# Fitting a nanobody to a charged and nonpolar surface

A surface that mixes charged and nonpolar groups poses a double problem: a binder must cover the hydrocarbon without leaving buried polar groups unpartnered. The site studied here, on 2,4-dihydroxyhept-2-ene-1,7-dioic acid aldolase from Porticoccus, was such a surface, formed mostly of helices and loops.

Target sequence: MILAGIFINRLKVKQLNNMTTEAIVKTEFGALYLKKLCRHFAHKIPATISGSQGRIEFPFGPCRINVNDEQMHLHIEVDDAAEMDRAEQVVAEHLIRMANKDEPTVKWIRNNPALENTAI

Starting nanobody (VHH): QVQLQESGGGLVQAGGSLRLSCAASGSVLGGNMVTWYRQAPGKQREWVATMWGGTKTMYASSVEGRFTLSRDNAKNTVYLQMNSLKPEDTAVYYCNLDLRAEDYWGQGTQVTVSS

The predicted pose of the binder on its target:
């Protein structure tokens, strides 16, 4: 009972202070697309690549990118819920525009505690 | 096709101020990244400032505290207010819009700061 109350409070605070969305994009070209995305934005805002990971510091909040040979994991955090629709659109538009080897799809899932449990 | 036009450049003495304008031919500045760059003769183009939405801004360290971005939605215009200008701010200033992963550029406006 007490542990359940603490857990609920943490989820409630997380949803109020941080709005997040993520997508799993199936593609074998994730390393290429990571480089293209980060290089495009690095001329406009801080963006870095380290191995199979990237981070783009958008004015609305950070976008983290993790890739392997099967998928790209996109994670966006916004500092204002009103930014979420546009943040998702900007990241997906740029990925799709740069995806010259396949036609990946991007499906966003927001602030979903069930996704945290289904990551397994 | 989006068209961007910069204006407001000119000659000013060190310590002075100028306001640059970047006007778009349509309602495309809100929600998209608008970036100011500058290029001095013989140098590579350098990032100056970026605006997102209408209130979120980022500045290069060399101009932070002196330059301020703003927007007038009714005029489809982004402004760069440049205060405490220095001779090293002398350059052609370019406005860039990132729309749907394509870059749109203005023609540039010359800023010259004399000592």
């Amino acid at each position: 009972m007490i542990l359940a109350g603490i857990f609920i409070n943490r989820l409630k605070v997380k949803q109020l202070n941080n709005m997040t969305t993520e997508a799993i994009v199936k593609t074998e070209f994730g390393a290429l697309y990571l480089k293209k995305l980060c290089r495009h934005f690095a001329h406009k805002i801080p963006a870095t690549i380290s191995g199979s990971q990237g981070r783009i510091e958008f004015p609305f909040g950070p976008c983290r990118i993790n890739v392997n040979d099967e998928q790209m994991h996109l994670h966006i955090e916004v500092d204002d819920a009103a930014e979420m629709d546009r943040a998702e659109q900007v990241v997906a538009e740029h990925l799709i525009r740069m995806a010259n080897k396949d036609e990946p799809t991007v499906k966003w899932i927001r602030n979903n505690p069930a996704l945290e449990n289904t990551a397994i | 096709q989006v068209q961007l036009q910069e204006s407001g450049g000119g000659l000013v003495q060190a310590g002075g101020s100028l306001r640059l304008s970047c006007a778009a031919s349509g309602s495309v500045l809100g929600g998209n990244m608008v970036t100011w760059y500058r290029q001095a003769p013989g140098k590579q183009r350098e990032w100056v400032a970026t605006m997102w939405g209408g209130t979120k801004t980022m500045y290069a360290s060399s101009v932070e505290g002196r330059f301020t971005l703003s927007r007038d939605n009714a005029k489809n215009t982004v402004y760069l207010q440049m205060n405490s200008l220095k001779p090293e701010d002398t350059a052609v200033y370019y406005c860039n819009l990132d729309l749907r992963a394509e870059d749109y550029w203005g023609q540039g406006t010359q800023v010259t700061v004399s000592s």

Numbering runs sequentially along each chain, without antibody conventions. The structures and binding effects are all computed estimates that only experiments could confirm.

The target offered basic side chains (K44, R86, R97), acids (D79, E83), histidines (H40, H43, H94) and nonpolar groups (F41, I45, P59, F60, V90). Each trial made substitutions in the nanobody and was compared with the parent sequence, meaning the best design up to that point.

## Trial 1: G31R/M58Y/D98I

G31R/M58Y/D98I gave a large predicted loss. In the parent sequence, G31 grazed target R86, M58 lay against target I45, P46 and P59, and D98 hydrogen-bonded to target H40 and H94. The variant could not be placed reliably, and no single substitution could be blamed.

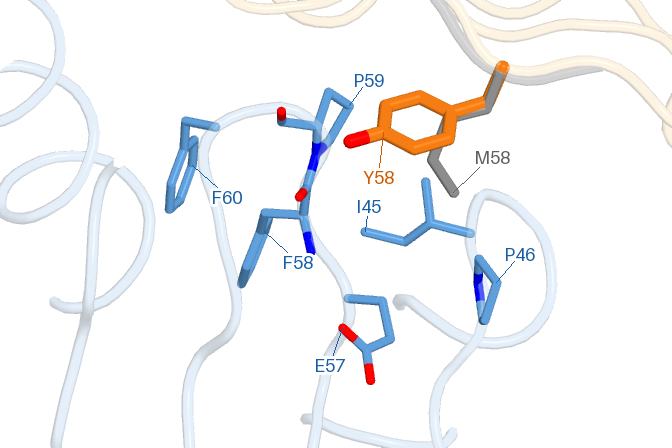
M58Y on the parent pose near target I45, P46 and P59, with the old side chain gray, the new one orange and target residues blue. The close-ups each come from a single predicted structure, whose polar contacts are dashed; some don't hold up in repeat predictions, and the text doesn't count them.

## Trial 2: D103L

Computed binding went down with D103L. This CDR3 aspartate had formed a salt bridge with target K44, whereas leucine rested against target H40. The nonpolar contact apparently did not repay the lost charge pair.

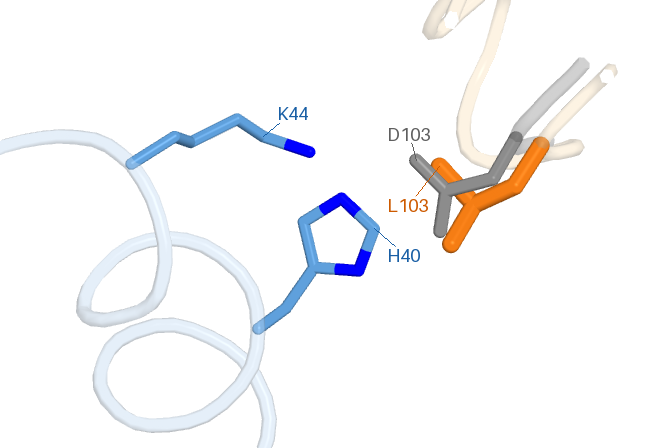
D103L beside target H40 and K44.

## Trial 3: E102G

E102G was predicted to impair binding severely. The CDR3 glutamate had lain along target R97 and paired with its charge; with glycine, no dependable binding geometry emerged. Lost side-chain contact or a more flexible loop could have been responsible.

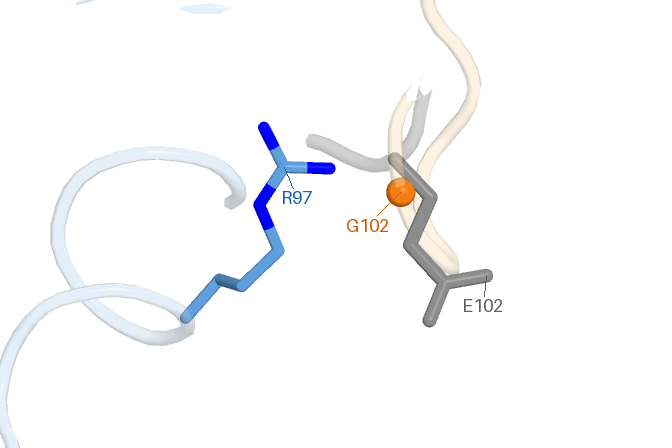
E102G beside target R97.

## Trial 4: D98N

D98N produced a large predicted loss. In CDR3, D98 had touched target K44 while hydrogen-bonding to target H40 and H94, and the variant's position was uncertain. Asparagine is similar in size but neutral, which suggested that this site needed the carboxylate's charge or its accepting oxygens.

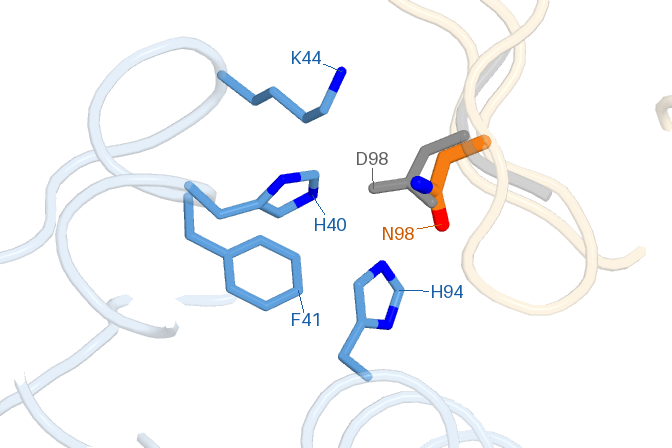
D98N among target H40, F41, K44 and H94.

## Trial 5: D98L

With D98L, computed binding fell sharply, and again no reliable complex was found. Leucine branches like aspartate but cannot hydrogen-bond to the target histidines, so shape alone seemed insufficient.

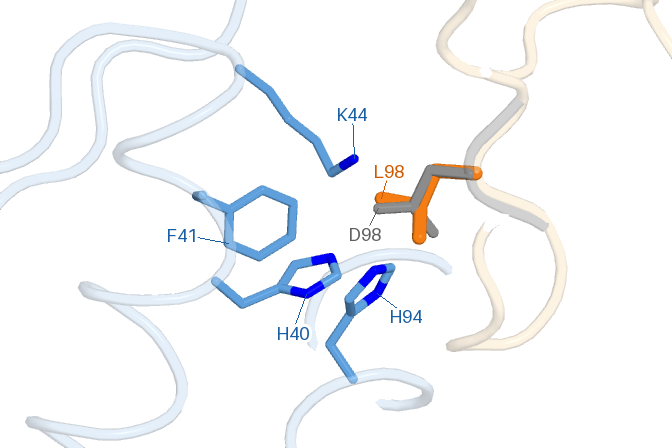
D98L laid onto the parent pose, near target H40, K44 and H94.

## Trial 6: D103G

A large predicted loss followed D103G. The salt bridge to target K44 disappeared, and glycine made no lasting contact. Both replacements at 103 had removed the charge; glycine perhaps fared worse because it also offered no compensating surface and loosened the loop.

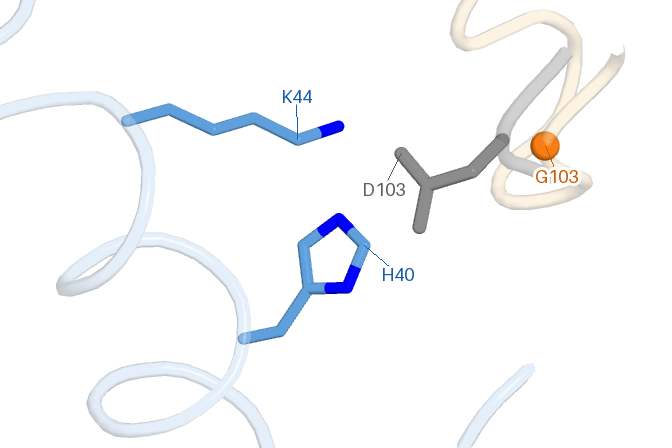
D103G near target H40 and K44.

## Trial 7: G31A/K56F/A101L

G31A/K56F/A101L was predicted to impair binding greatly. Phenylalanine could not keep K56's salt bridge to target D79, and leucine added bulk where A101 had fitted against target H94 and R97. With G31 also changed and no trustworthy model, the cause stayed unresolved.

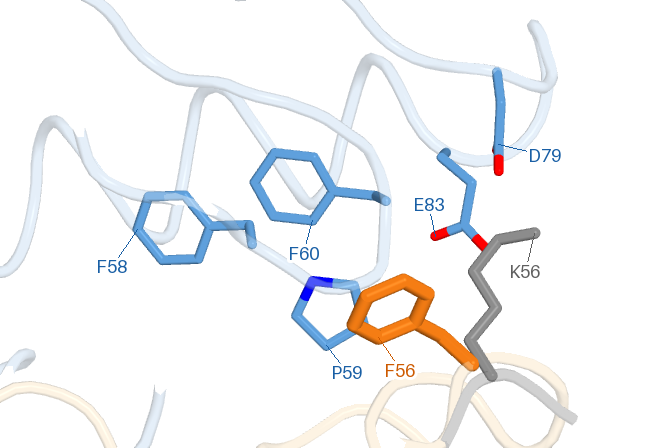
K56F laid onto the parent pose, near target P59, F60, D79 and E83.

## Trial 8: W52N

Computed binding dropped steeply with W52N. The CDR2 tryptophan had covered target P59, F60, R86 and V90 and hydrogen-bonded to target E83. Asparagine kept that bond but otherwise reached only P59, and binder M58 left target I45. The ring's broad surface therefore seemed to supply what a hydrogen bond alone could not.

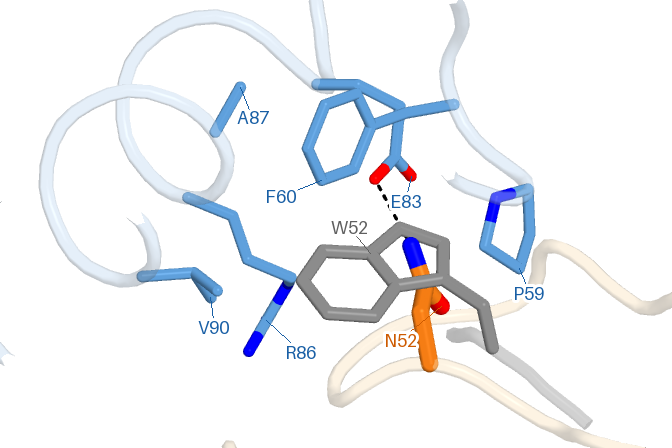
W52N with target P59, F60, E83, R86 and V90.

## Trial 9: G53P

G53P brought a predicted loss. This CDR2 glycine had no persistent target contact, and proline only brushed target R86. The contacts did not explain the result, although proline might have strained the backbone beside binder W52.

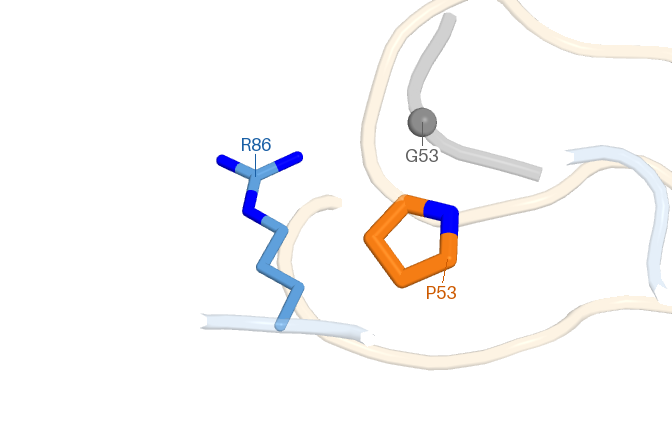
G53P near target R86.

## Trial 10: G31D/N32L/D98Y

G31D/N32L/D98Y sent computed binding far down. In CDR1, G31 and N32 had made little or no target contact, while D98 had engaged the target histidines. No credible pose remained. Losing the aspartate was a plausible cause, given the single substitutions, but was not isolated here.

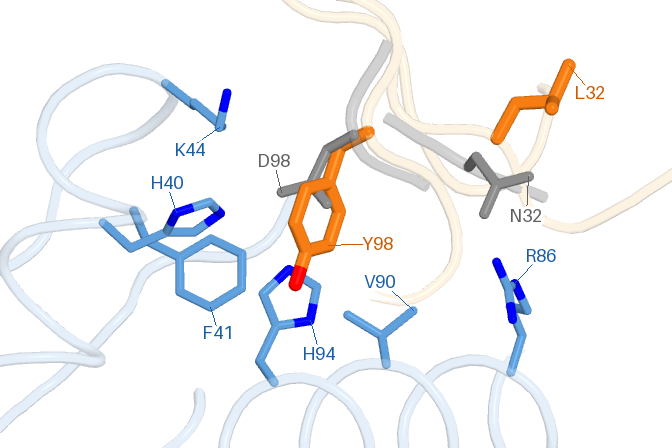
D98Y and N32L laid onto the parent pose, with target H40, K44, R86 and H94.

## Trial 11: T50S

T50S was predicted to impair binding. Serine preserved this CDR2 position's hydrogen bond to the backbone of target K44 but lost threonine's contact with target I45. Only a methyl group separates the two, pointing to a role for nonpolar bulk.

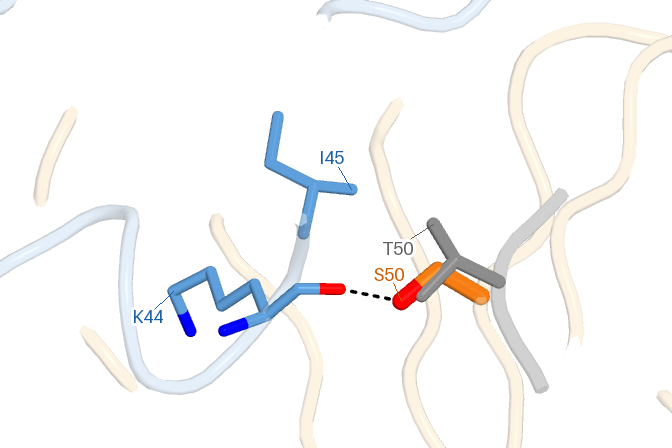
T50S beside target K44 and I45.

## Trial 12: K56S

For K56S, computed binding went down. The CDR2 lysine had stretched across target P59, F60 and E83 and formed a salt bridge with target D79. Serine touched only P59, so length and positive charge were both likely contributors.

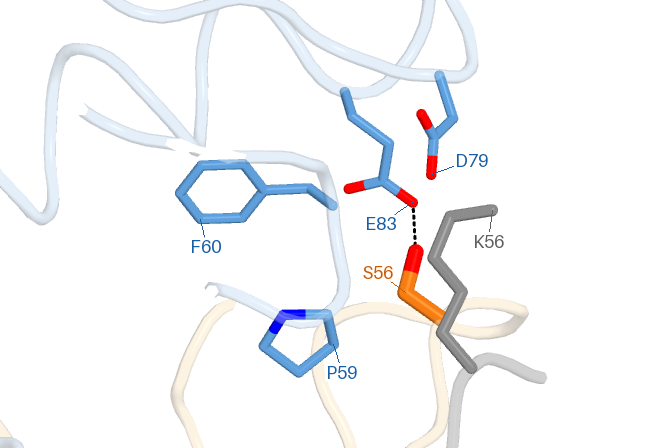
K56S with target P59, F60, D79 and E83.

## Trial 13: K56I/N96Y/D98S

K56I/N96Y/D98S gave a predicted loss. The nanobody adopted a different pose: I56 met target N66, Y96 met target I109, and S98 had no stable partner. The polar links from these positions to target D79, K44, H40 and H94 were gone. The new contacts described another arrangement and said little about individual substitutions.

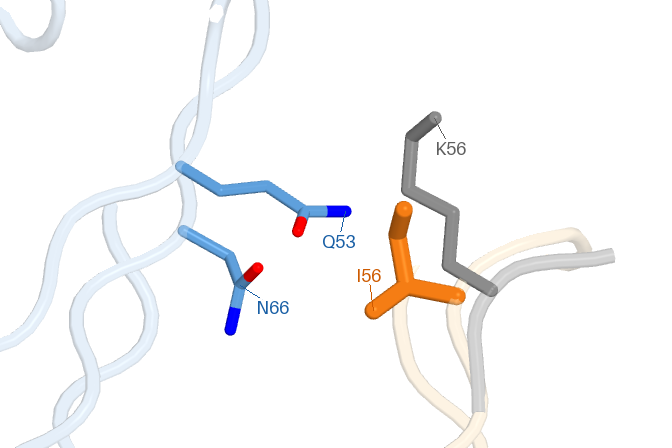
K56I near target Q53 and N66, with the old binder laid onto the new pose.

## Trial 14: N96Q

N96Q left computed binding essentially unchanged. Both amides hydrogen-bonded from CDR3 to target K44, so the extra methylene appeared tolerated without benefit. The parent sequence kept N96.

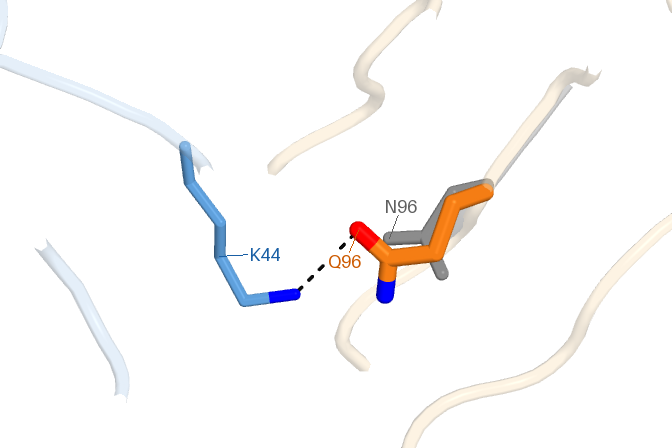
N96Q beside target K44.

## Trial 15: M33L/D98S/E102K

The predicted loss from M33L/D98S/E102K was large, and the complex could not be modelled with confidence. M33 in CDR1 had nestled against target F41, K44 and I45. Alongside that change, the variant removed the carboxylate facing the target histidines and put a positive charge where E102 had paired with target R97. Any of these could have contributed.

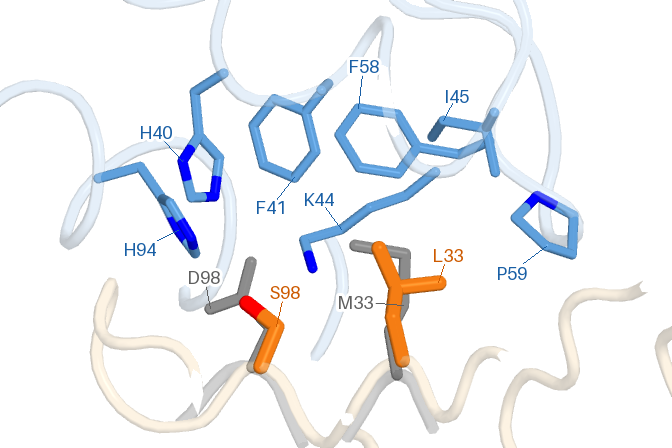
M33L and D98S with target H40, F41, K44, I45 and H94.

## Trial 16: T50L/W52Y/E102I

T50L/W52Y/E102I was predicted to improve binding. L50 leaned on target K44, giving up threonine's backbone hydrogen bond and its contact with target I45. Y52 retained only target P59 and F60, and I102 skimmed target H40 and R97 without a salt bridge. Elsewhere, binder M58 left target I45 and P46, and binder N96 lost its bond to K44.

These mostly reduced contacts did not readily explain the gain, although binder D98 now formed a salt bridge with K44. No substitution could be credited alone, but the charge at 102 was evidently dispensable in this combination. The variant became the parent sequence.

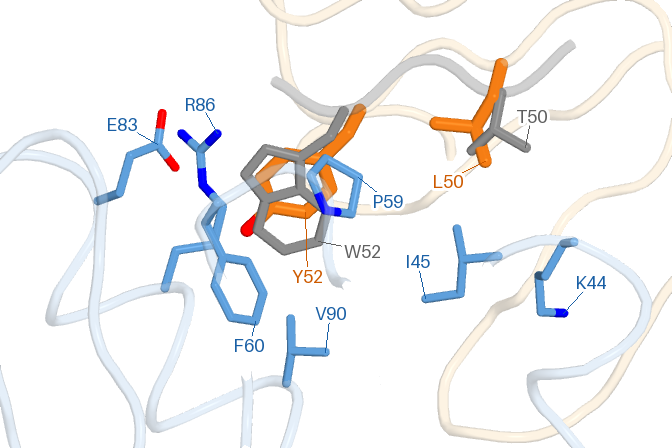
W52Y and T50L with target K44, I45, P59, F60, E83 and R86.

## Trial 17: K56R

Computed binding stayed about level with K56R. Arginine kept the salt bridge to target D79, added one to target E83 and hydrogen-bonded to the backbone of target P59. However, it lost contact with target F60, and binder M33 left target F41. Either long cation appeared suitable, and K56 was retained.

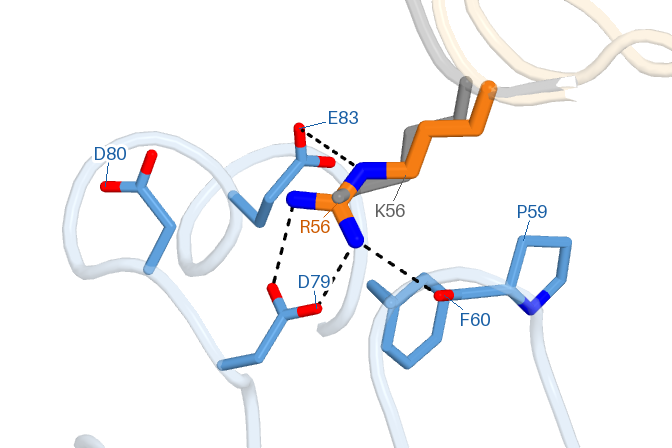
K56R with target P59, F60, D79 and E83.

## Trial 18: G54H/D98P/I102G

G54H/D98P/I102G caused a large predicted loss, leaving no convincing pose. G54 had no regular target partner and I102 only slight contact, while D98 had linked target H40, H94 and K44. The result agreed with earlier losses from D98 replacements and glycine at 102, without separating the substitutions.

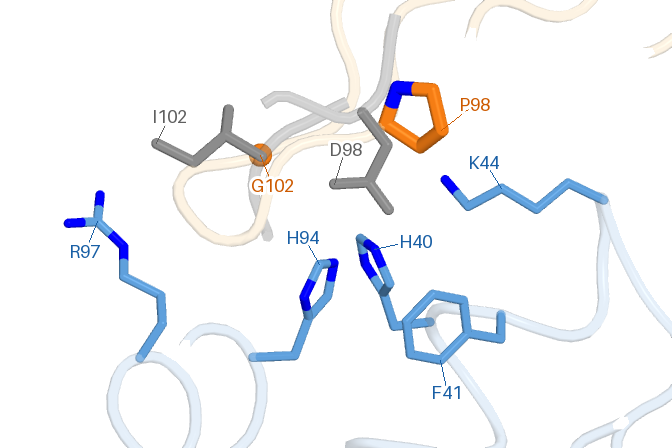
D98P and I102G laid onto the parent pose, near target H40, K44, H94 and R97.

## Trial 19: Y52W

Computed binding went up with Y52W. Tyrosine had reached target P59 and F60; tryptophan also covered target R86 and V90 and restored the hydrogen bond to target E83, although binder M33 lost target F41. The larger ring probably fitted this patch better, suggesting that trial 16 had gained despite its tyrosine. The substitution was kept.

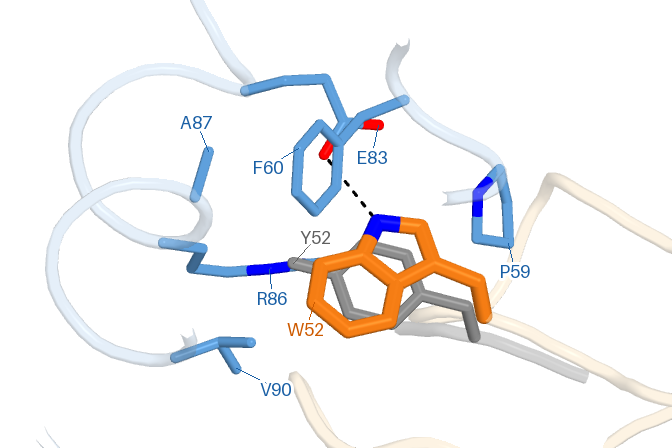
Y52W with target P59, F60, E83, R86 and V90.

## What the target wanted from a binder

The best design came from trial 19 and differed from the start by T50L/E102I, substitutions never tested singly. It showed a large predicted gain over the start, with a confidently modelled interface.

Final nanobody: QVQLQESGGGLVQAGGSLRLSCAASGSVLGGNMVTWYRQAPGKQREWVALMWGGTKTMYASSVEGRFTLSRDNAKNTVYLQMNSLKPEDTAVYYCNLDLRAIDYWGQGTQVTVSS

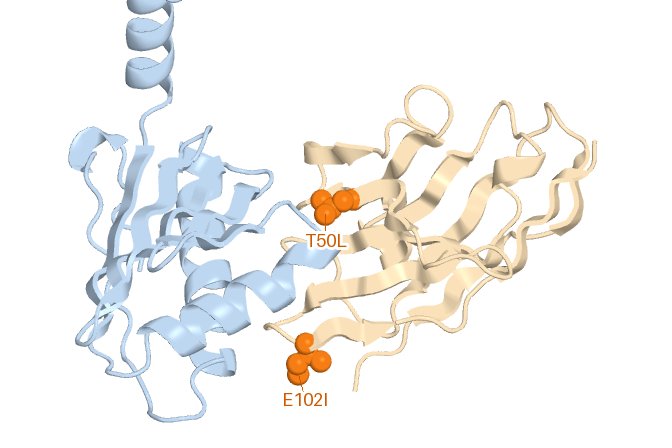
The final complex, with the target pale blue, the binder pale orange and side chains differing from the start as orange spheres.

The predictions favored a binder that surrounded target K44. Aspartates at binder positions 98 and 103 paired with its charge, and D98 also hydrogen-bonded to target H40 and H94. Binder M33, W47 and L50 lay against the same lysine, while framework W47 and Y37 hydrogen-bonded to the target backbone at K44 and H43, respectively.

On the neighboring patch, the models preferred tryptophan at binder position 52, spanning target P59, F60, R86 and V90, and lysine or arginine at 56, reaching target D79. Leucine at 50 and isoleucine at 102 were favored as a pair, with I102 and the unchanged A101 resting against target R97.

The predictions argued against removing either aspartate, shrinking the side chains at 50, 52 or 56, placing proline at 53, or putting glycine at 102.